The starting design is a 66-residue minibinder in which a loop joins helix 1 to helix 2. Its target is a restriction endonuclease subunit S from Bacillota, on which it has no reliably predicted placement. All structures and binding outcomes described here come from computation, and none has been measured.

Target sequence: MTDKTMPALRFRGFYDAWEQRKLDTIFKKIRNAFVGTATPYYVDRGHFYLESNNIKNGQINRDTEVFINDVFYNQQTDKLLHTGDIVMVQSGHVGHTAVIPSELNETAAHALIVFTNYKEATDPFFLNYQFQTYKAKRKLETITTGNTIKHILSSAMKEFFVDYPSFKEQKKLVHYSNNSTT

Starting binder sequence: NPKAERVAELKAIIKSLLKQIEYLQNQGFDSDEMDAKIDALVKLLHEAIFEAAQLEIEIAEDAARQ

Predicted structure:
């Protein structure tokens, strides 16, 4: 079942109402990154390990960095991030998201929700922008559990609805946002 | 102290859950069934961590009243 809404900003030439889509229909996989004890594998020089404190203001932030050794990294091969994946903080400051850039392709990650394997053409920055909106933040609060330590489950995100216009409109909205906010 | 005993029990449960999750994650299978099993264990892990954290706060509050 889809729920159609009219967007607040509409480009000329796009006349259809925006479809509401469950994330489970957009991504083949919505899963956990590695959940476990990683600190024994931390090294001064090695593979960058993406953690929740690296997700700030809708972007990757590397002001702090931790690195993992080759042994642990090679155990992560089936869980590596890929360019265009979206990650979300699942515990603590929950709901913060970022798009994985090409320089972090095949990066291992800690205890994040990973949105990967797009089922159809999608602009990751369009979706990431939606997570930054007040509307999305309020919706995320309804599925967040815990008082002192907040949590979001990957399974709850499968049921989460987003505005999902055509790929062409997604690309134009991302371009407009980039040029308008500078 | 019953709260301290429960915290110790929860820490053991957390350790066991982390081992179970790690075991499943190391099987190398990329399947919806495996993802669901892991997510179910993550849910239990979050619940155990929450209960342990709450009890540790209560223990500290009780000690402050001594």
């Amino acid at each position: 079942m889809t729920d159609k809404t009219m967007p607040a900003l509409r480009f000329r030439g796009f006349y259809d109402a925006w479809e509401q889509r469950k994330l489970d229909t957009i991504f083949k996989k919505i899963r956990n990154a590695f959940v476990g004890t990683a600190t024994p594998y931390y090294v001064d020089r090695g593979h960058f390990y993406l953690e929740s404190n690296n997700i700030k203001n809708g972007q990757i932030n590397r002001d702090t960095e931790v690195f993992i050794n080759d042994v642990f990294y090679n155990q992560q091969t089936d869980k590596l991030l890929h360019t265009g994946d979206i990650v979300m903080v699942q515990s603590g400051h929950v709901g913060h998201t970022a798009v994985i850039p090409s320089e972090l392709n095949e990066t291992a990650a800690h205890a994040l929700i990973v949105f990967t394997n797009y089922k159809e053409a999608t602009d990751p920055f369009f979706l990431n922008y939606q997570f930054q909106t007040y509307k999305a933040k309020r919706k995320l609060e309804t599925i967040t559990t815990g008082n002192t330590i907040k949590h979001i489950l990957s399974s709850a995100m499968k049921e989460f609805f987003v505005d999902y216009p055509s790929f062409k409109e997604q690309k134009k909205l991302v371009h407009y946002s980039n040029n308008s906010t500078t | 102290n019953p709260k301290a005993e429960r915290v110790a029990e929860l820490k053991a449960i957390i350790k066991s859950l982390l081992k179970q999750i790690e075991y499943l994650q190391n099987q190398g299978f990329d399947s919806d069934e495996m993802d669901a099993k892991i997510d179910a264990l993550v849910k239990l892990l979050h619940e155990a961590i929450f209960e342990a954290a709450q009890l540790e706060i209560e223990i500290a509050e009780d000690a402050a009243r001594q």

Each variant is built on the reference, meaning the best design so far, and compared with it. Substitutions are always in the binder and carry forward only when their variant becomes the reference.

For the I38→V variant, the interface with the target is predicted to bind better. Valine, a slightly smaller branched side chain, rests against target N32 from helix 2. The start offers no dependable contacts for comparison, so a better fit is only an inference. This variant becomes the reference.

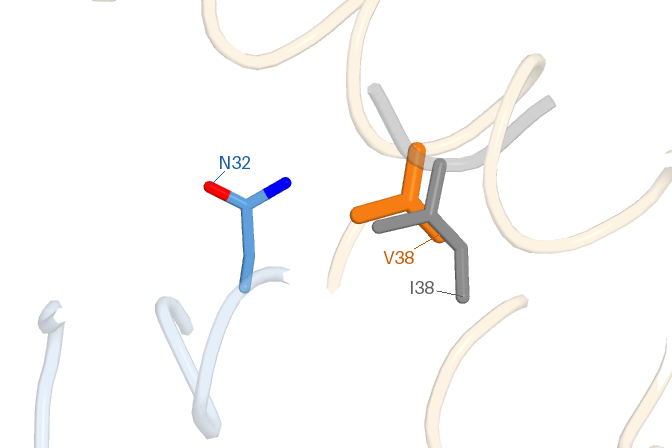
I38→V beside target N32, with the old side chain in gray, the new one in orange and the target in blue. The close-ups each come from a single predicted structure, whose polar contacts are dashed; the text goes by what most predictions agree on, which may be fewer bonds.

With I49→Q applied, predicted binding is enhanced. The isoleucine on helix 2 has no consistent partner, whereas glutamine lies against target H151. An amide plausibly suits that polar ring better than a hydrocarbon does. Q49 joins the reference.

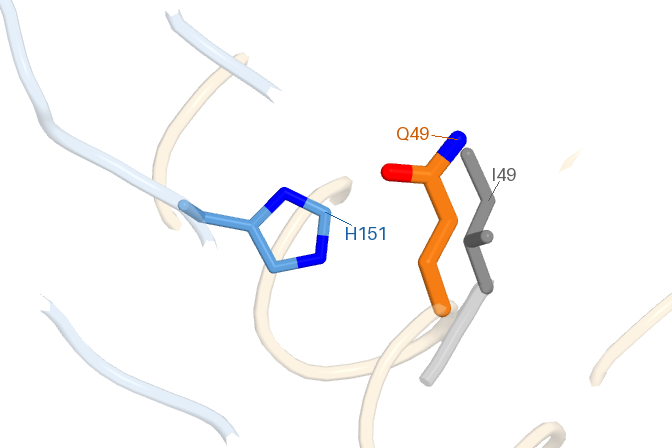
I49→Q with target H151.

In the presence of D30→Q, D39→H and L45→I, modelled binding appears greatly diminished, and the binder's placement becomes uncertain. In the reference, loop residue D30 forms a salt bridge with target K29. On helix 2, D39 hydrogen-bonds to target N32, S154 and S155, while L45 only grazes target V35. Losing the carboxylates is a likely cause, although no substitution is tested alone.

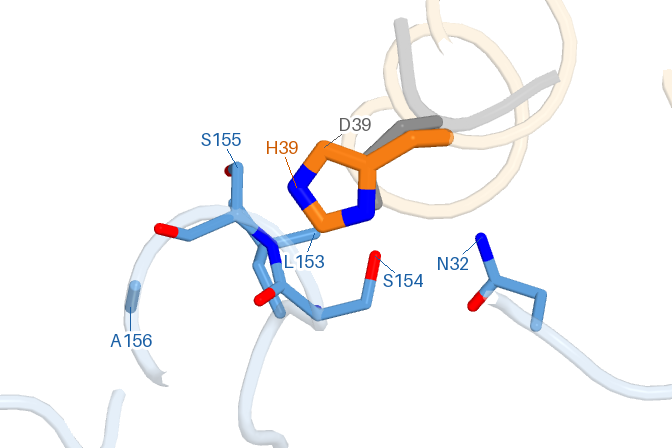
D39→H laid onto the reference pose, near target N32, S154 and S155.

The variant with V38→I and I57→E is expected to bind more weakly than the reference. Both helix 2 positions loosen to marginal contact, 38 with target N32 and 57 with target T148. The result agrees with the earlier preference for valine at 38, but the new charge at 57 may also contribute.

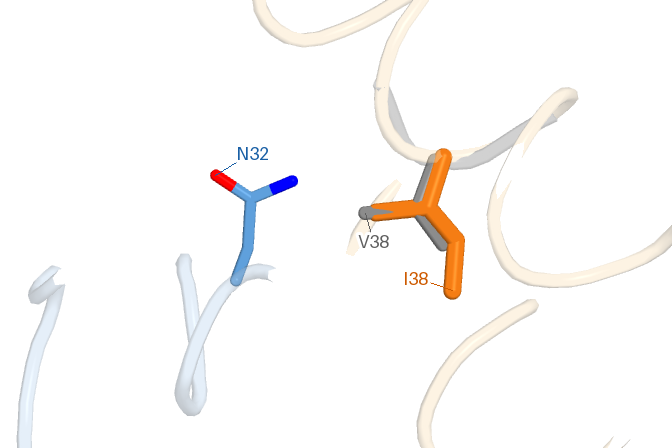
V38→I with target N32.

Next to the reference, the variant with E22→I and I57→H is predicted to bind far worse. It replaces the helix 1 glutamate that leans on target F34 and the isoleucine that meets target T148. No trustworthy pose remains, so the contacts cannot show which change matters.

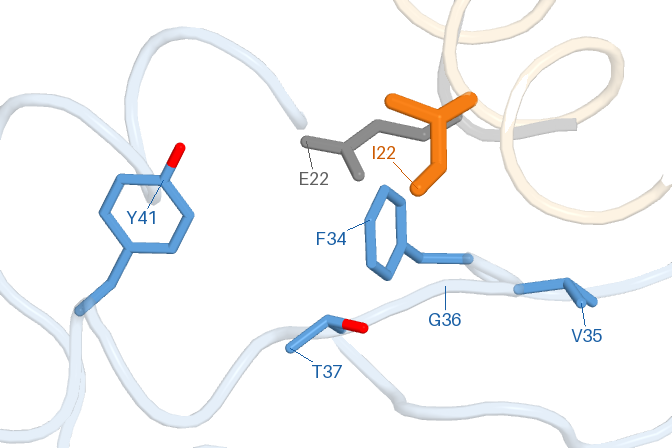
E22→I near target F34, V35, G36 and T37.

For the variant with I21→F, E22→Y and S31→Q, the computed interface is far weaker, again without a settled placement. In the reference, helix 1 residues I21 and E22 sit against target V35 and F34 respectively, and loop residue S31 brushes target K29. The aromatic rings may be too bulky for this stretch of target loop, though their effect is not isolated.

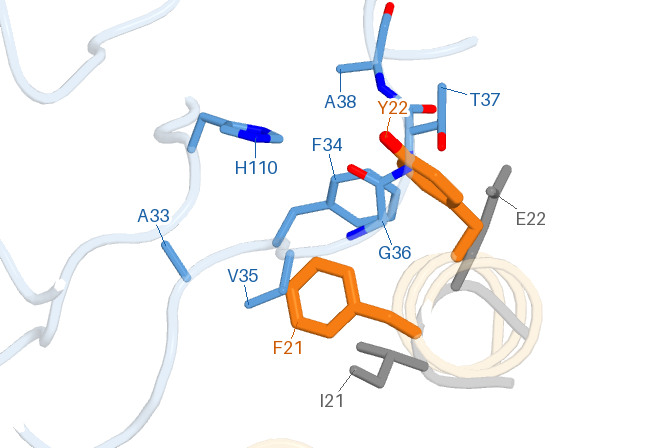
I21→F and E22→Y laid onto the reference pose, near target A33, F34, V35 and G36.

With L18→Q, H46→F and F50→D applied, predicted binding is greatly enhanced. On helix 2, F50 simply rests on target G146 and N147. D50 keeps the contact with target G146 and hydrogen-bonds to the backbone of target N147, T148 and I149, as suits a carboxylate facing a loop's NH groups. Nearby, F46 extends the histidine's contact with target H151 to target Q90 and L153. On helix 1, position 18 gives up packing against target V35 and just reaches target G36. The backbone bonds are an attractive explanation, but the gain belongs to the set, and all three substitutions enter the reference.

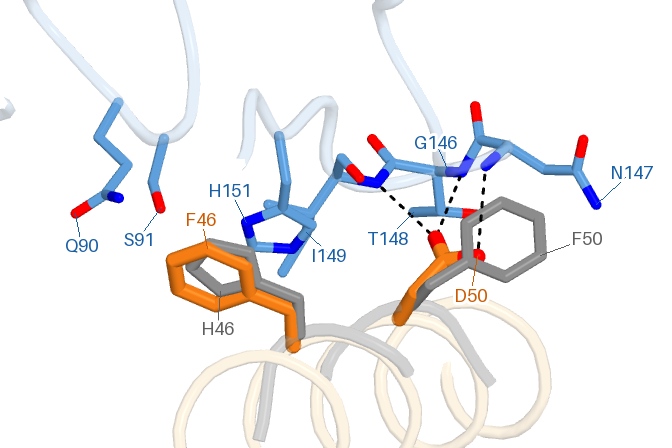
H46→F and F50→D with target Q90, H151 and the G146 to I149 loop.

In the presence of V42→H, modelled binding appears sharply diminished. The valine on helix 2 lightly touches target N32, V35 and L153. Histidine hydrogen-bonds to target N32 and presses against target V35 and Q90. These closer contacts do not explain the loss, though fitting a larger polar ring here may cost more than they return.

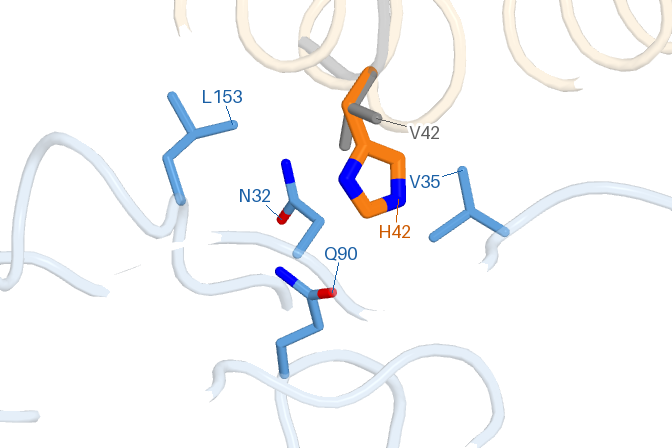
V42→H among target N32, V35, Q90 and L153.

The variant with F46→L and Q54→N is expected to bind on par with the reference. Leucine holds on to target Q90 and H151 but loses L153, and the shorter amide at 54 on helix 2 still hydrogen-bonds to target T148. Elsewhere, binder D39 gains a salt bridge to target K158, while binder V38 and D50 gain packing with target N32 and I149 respectively. The changes may offset each other, and the reference stays.

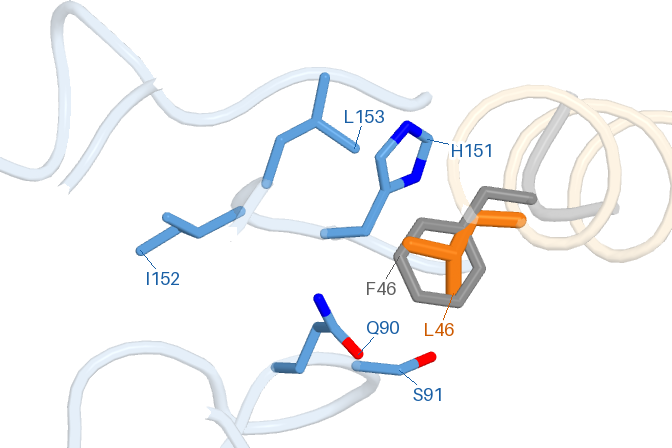
F46→L with target Q90, H151 and L153.

Next to the reference, the D35→E variant is predicted to bind about equally well. Either acid on helix 2 forms a salt bridge with target K29, and the longer glutamate also lies along that lysine without evident benefit. D35 stays.

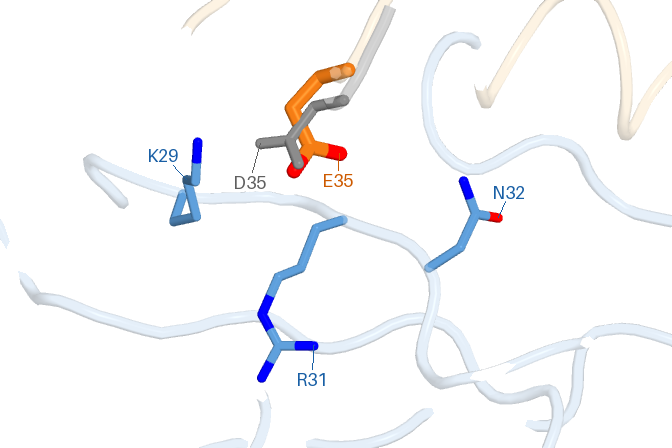
D35→E with target K29, R31 and N32.

For the variant with E22→Q and Q25→W, the computed interface binds much as before. Position 22 still meets target F34, suggesting that its charge is dispensable. On helix 1, Q25 hydrogen-bonds to the backbone of target A33 and V35, touches target F34 and K79, and shares a backbone hydrogen bond with that lysine. Tryptophan trades the bonds for packing across target A33, F34, Q76 and K79, which may compensate. Neither substitution is kept.

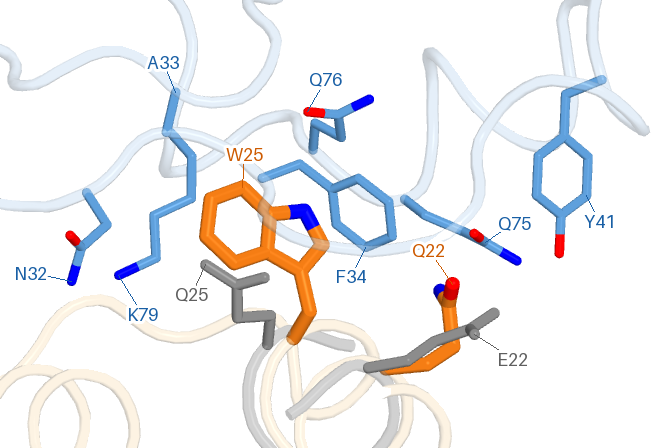
E22→Q and Q25→W with target A33, F34, Q76 and K79.

With A53→I applied, predicted binding is reduced. Both side chains sit against target T148 and I149 from helix 2, so the contact partners offer no explanation. The branched isoleucine may crowd a loop that alanine lets the helix approach closely.

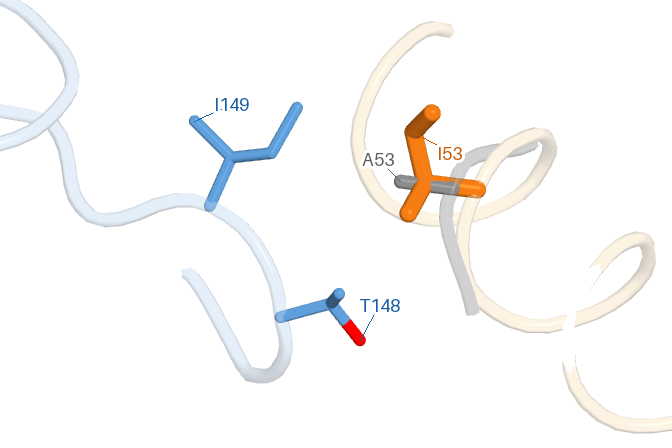
A53→I against target T148 and I149.

In the presence of E22→D, K43→V and F46→L, modelled binding appears much diminished. The shorter D22 leaves target F34 for G36 and T37, hydrogen-bonding to the latter. Position 43 on helix 2 still meets target L153, but L46 retains only target H151. Binder Q25 loses its backbone bonds with target A33 and K79, binder D50 parts from target G146, and binder D30 picks up target D78. Since L46 is tolerated in an earlier variant, suspicion falls on D22, V43 or the combination.

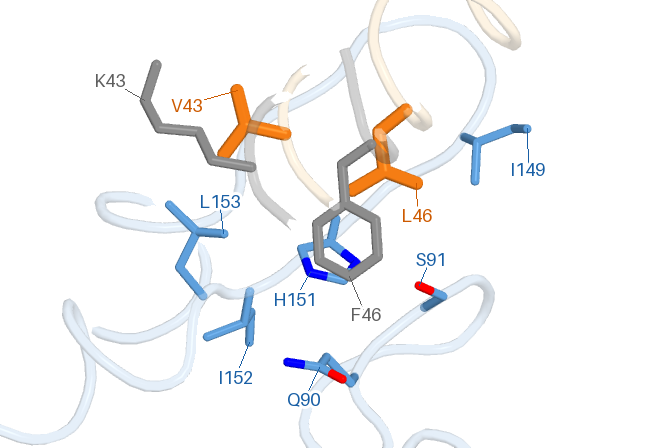
K43→V and F46→L near target Q90, H151 and L153.

The variant with Q18→K and F46→H is expected to bind more strongly than the reference. Lysine skims target V35, G36 and T37, where glutamine reaches only G36. Histidine, the starting residue at 46, gives up packing with target Q90 and L153. It hydrogen-bonds to target Q90, stays against target H151 and adds a backbone hydrogen bond there. Binder D39 also gains a bond to the backbone of target S154. A polar ring may suit this site better, although the lysine's share cannot be separated. Both substitutions enter the reference.

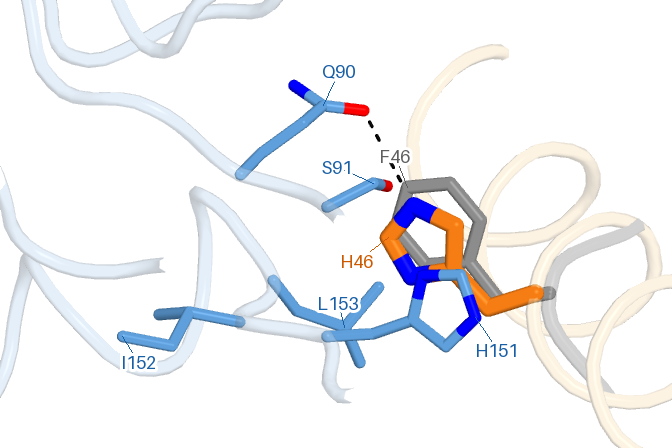
F46→H with target Q90, H151 and L153.

Next to this reference, the D35→E variant is predicted to bind about equally well. This time glutamate loses the salt bridge and only skirts target K29, I30 and R31, while binder D39 loses its bond to the backbone of target S154. The bridge from position 35 may therefore contribute little. D35 again stays.

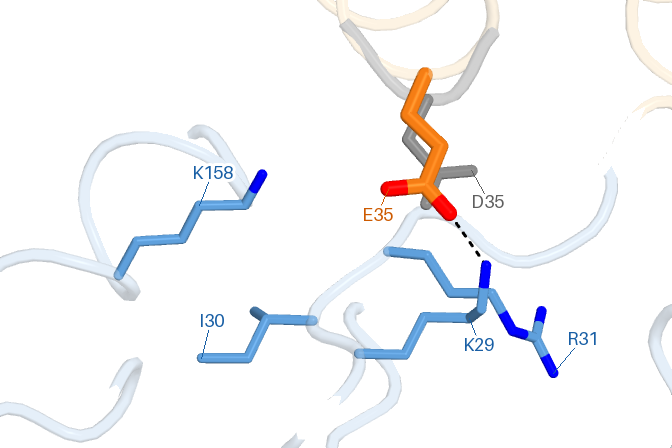
D35→E with target K29, I30 and R31.

For the variant with S31→Q and V38→L, the interface is predicted to bind worse. Glutamine replaces serine's backbone hydrogen bond to target K29 with simple packing, and leucine, like valine in this reference, hardly reaches target N32. Binder K18 and H46 gain packing with target G36 and Q90 respectively. However, binder Q25 loses its packing with target K79, and binder D39 loses its bonds to target N32 and the S154 backbone. The lost hydrogen bonds plausibly outweigh the added packing.

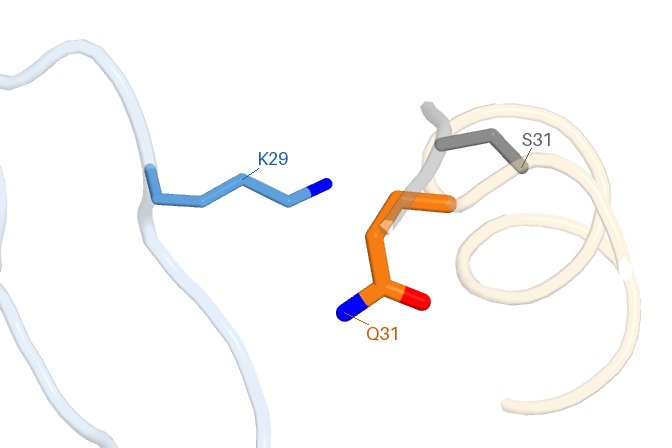
S31→Q with target K29.

The best design overall is the reference reached with Q18→K and F46→H. It differs from the start by L18→K, I38→V, I49→Q and F50→D, has a confidently modelled interface, and is predicted to bind far better.

Final binder sequence: NPKAERVAELKAIIKSLKKQIEYLQNQGFDSDEMDAKVDALVKLLHEAQDEAAQLEIEIAEDAARQ

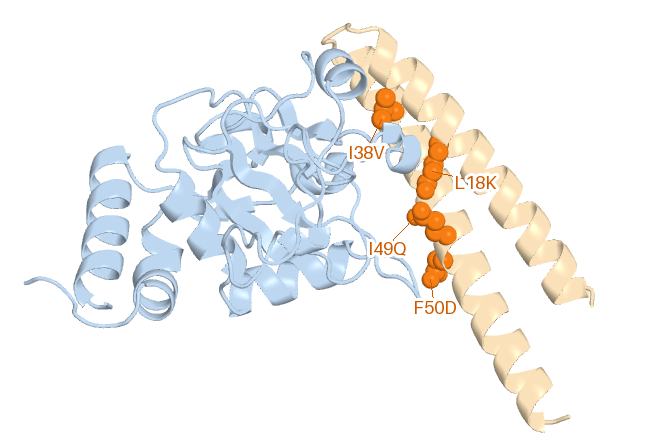
The whole final complex, with the target in pale blue, the binder in pale orange and the side chains that differ from the start as orange spheres.

The predictions favor a binder that meets this target's loops with hydrogen bonds and modestly sized packing groups. On helix 2, that means aspartate at 50 for the backbone of target N147 to I149, histidine at 46 for target Q90 and H151, and aspartate at 39 for target N32, S154 and S155. Small residues fit between and beside them, with V42 against target V35 and A53 against target T148 and I149, while K43 lies along target L153. Valine at 38 and glutamine at 49 are each favored over isoleucine, although neither is a main contact in the final model.

On helix 1, the favored design sets aliphatic I21 against target V35, E22 against target F34, and the Q25 amide against the backbone of target A33 and V35. Binder D30, S31 and D35 gather around target K29. The models tolerate glutamate at 35, Q22 paired with W25, and L46 paired with N54. They argue most directly against the bulkier histidine at 42 and isoleucine at 53. On evidence from combined substitutions only, they also disfavor removing the acids at 30 and 39, placing aromatic rings at 21 and 22, shortening or branching residue 22, and replacing S31 or I57.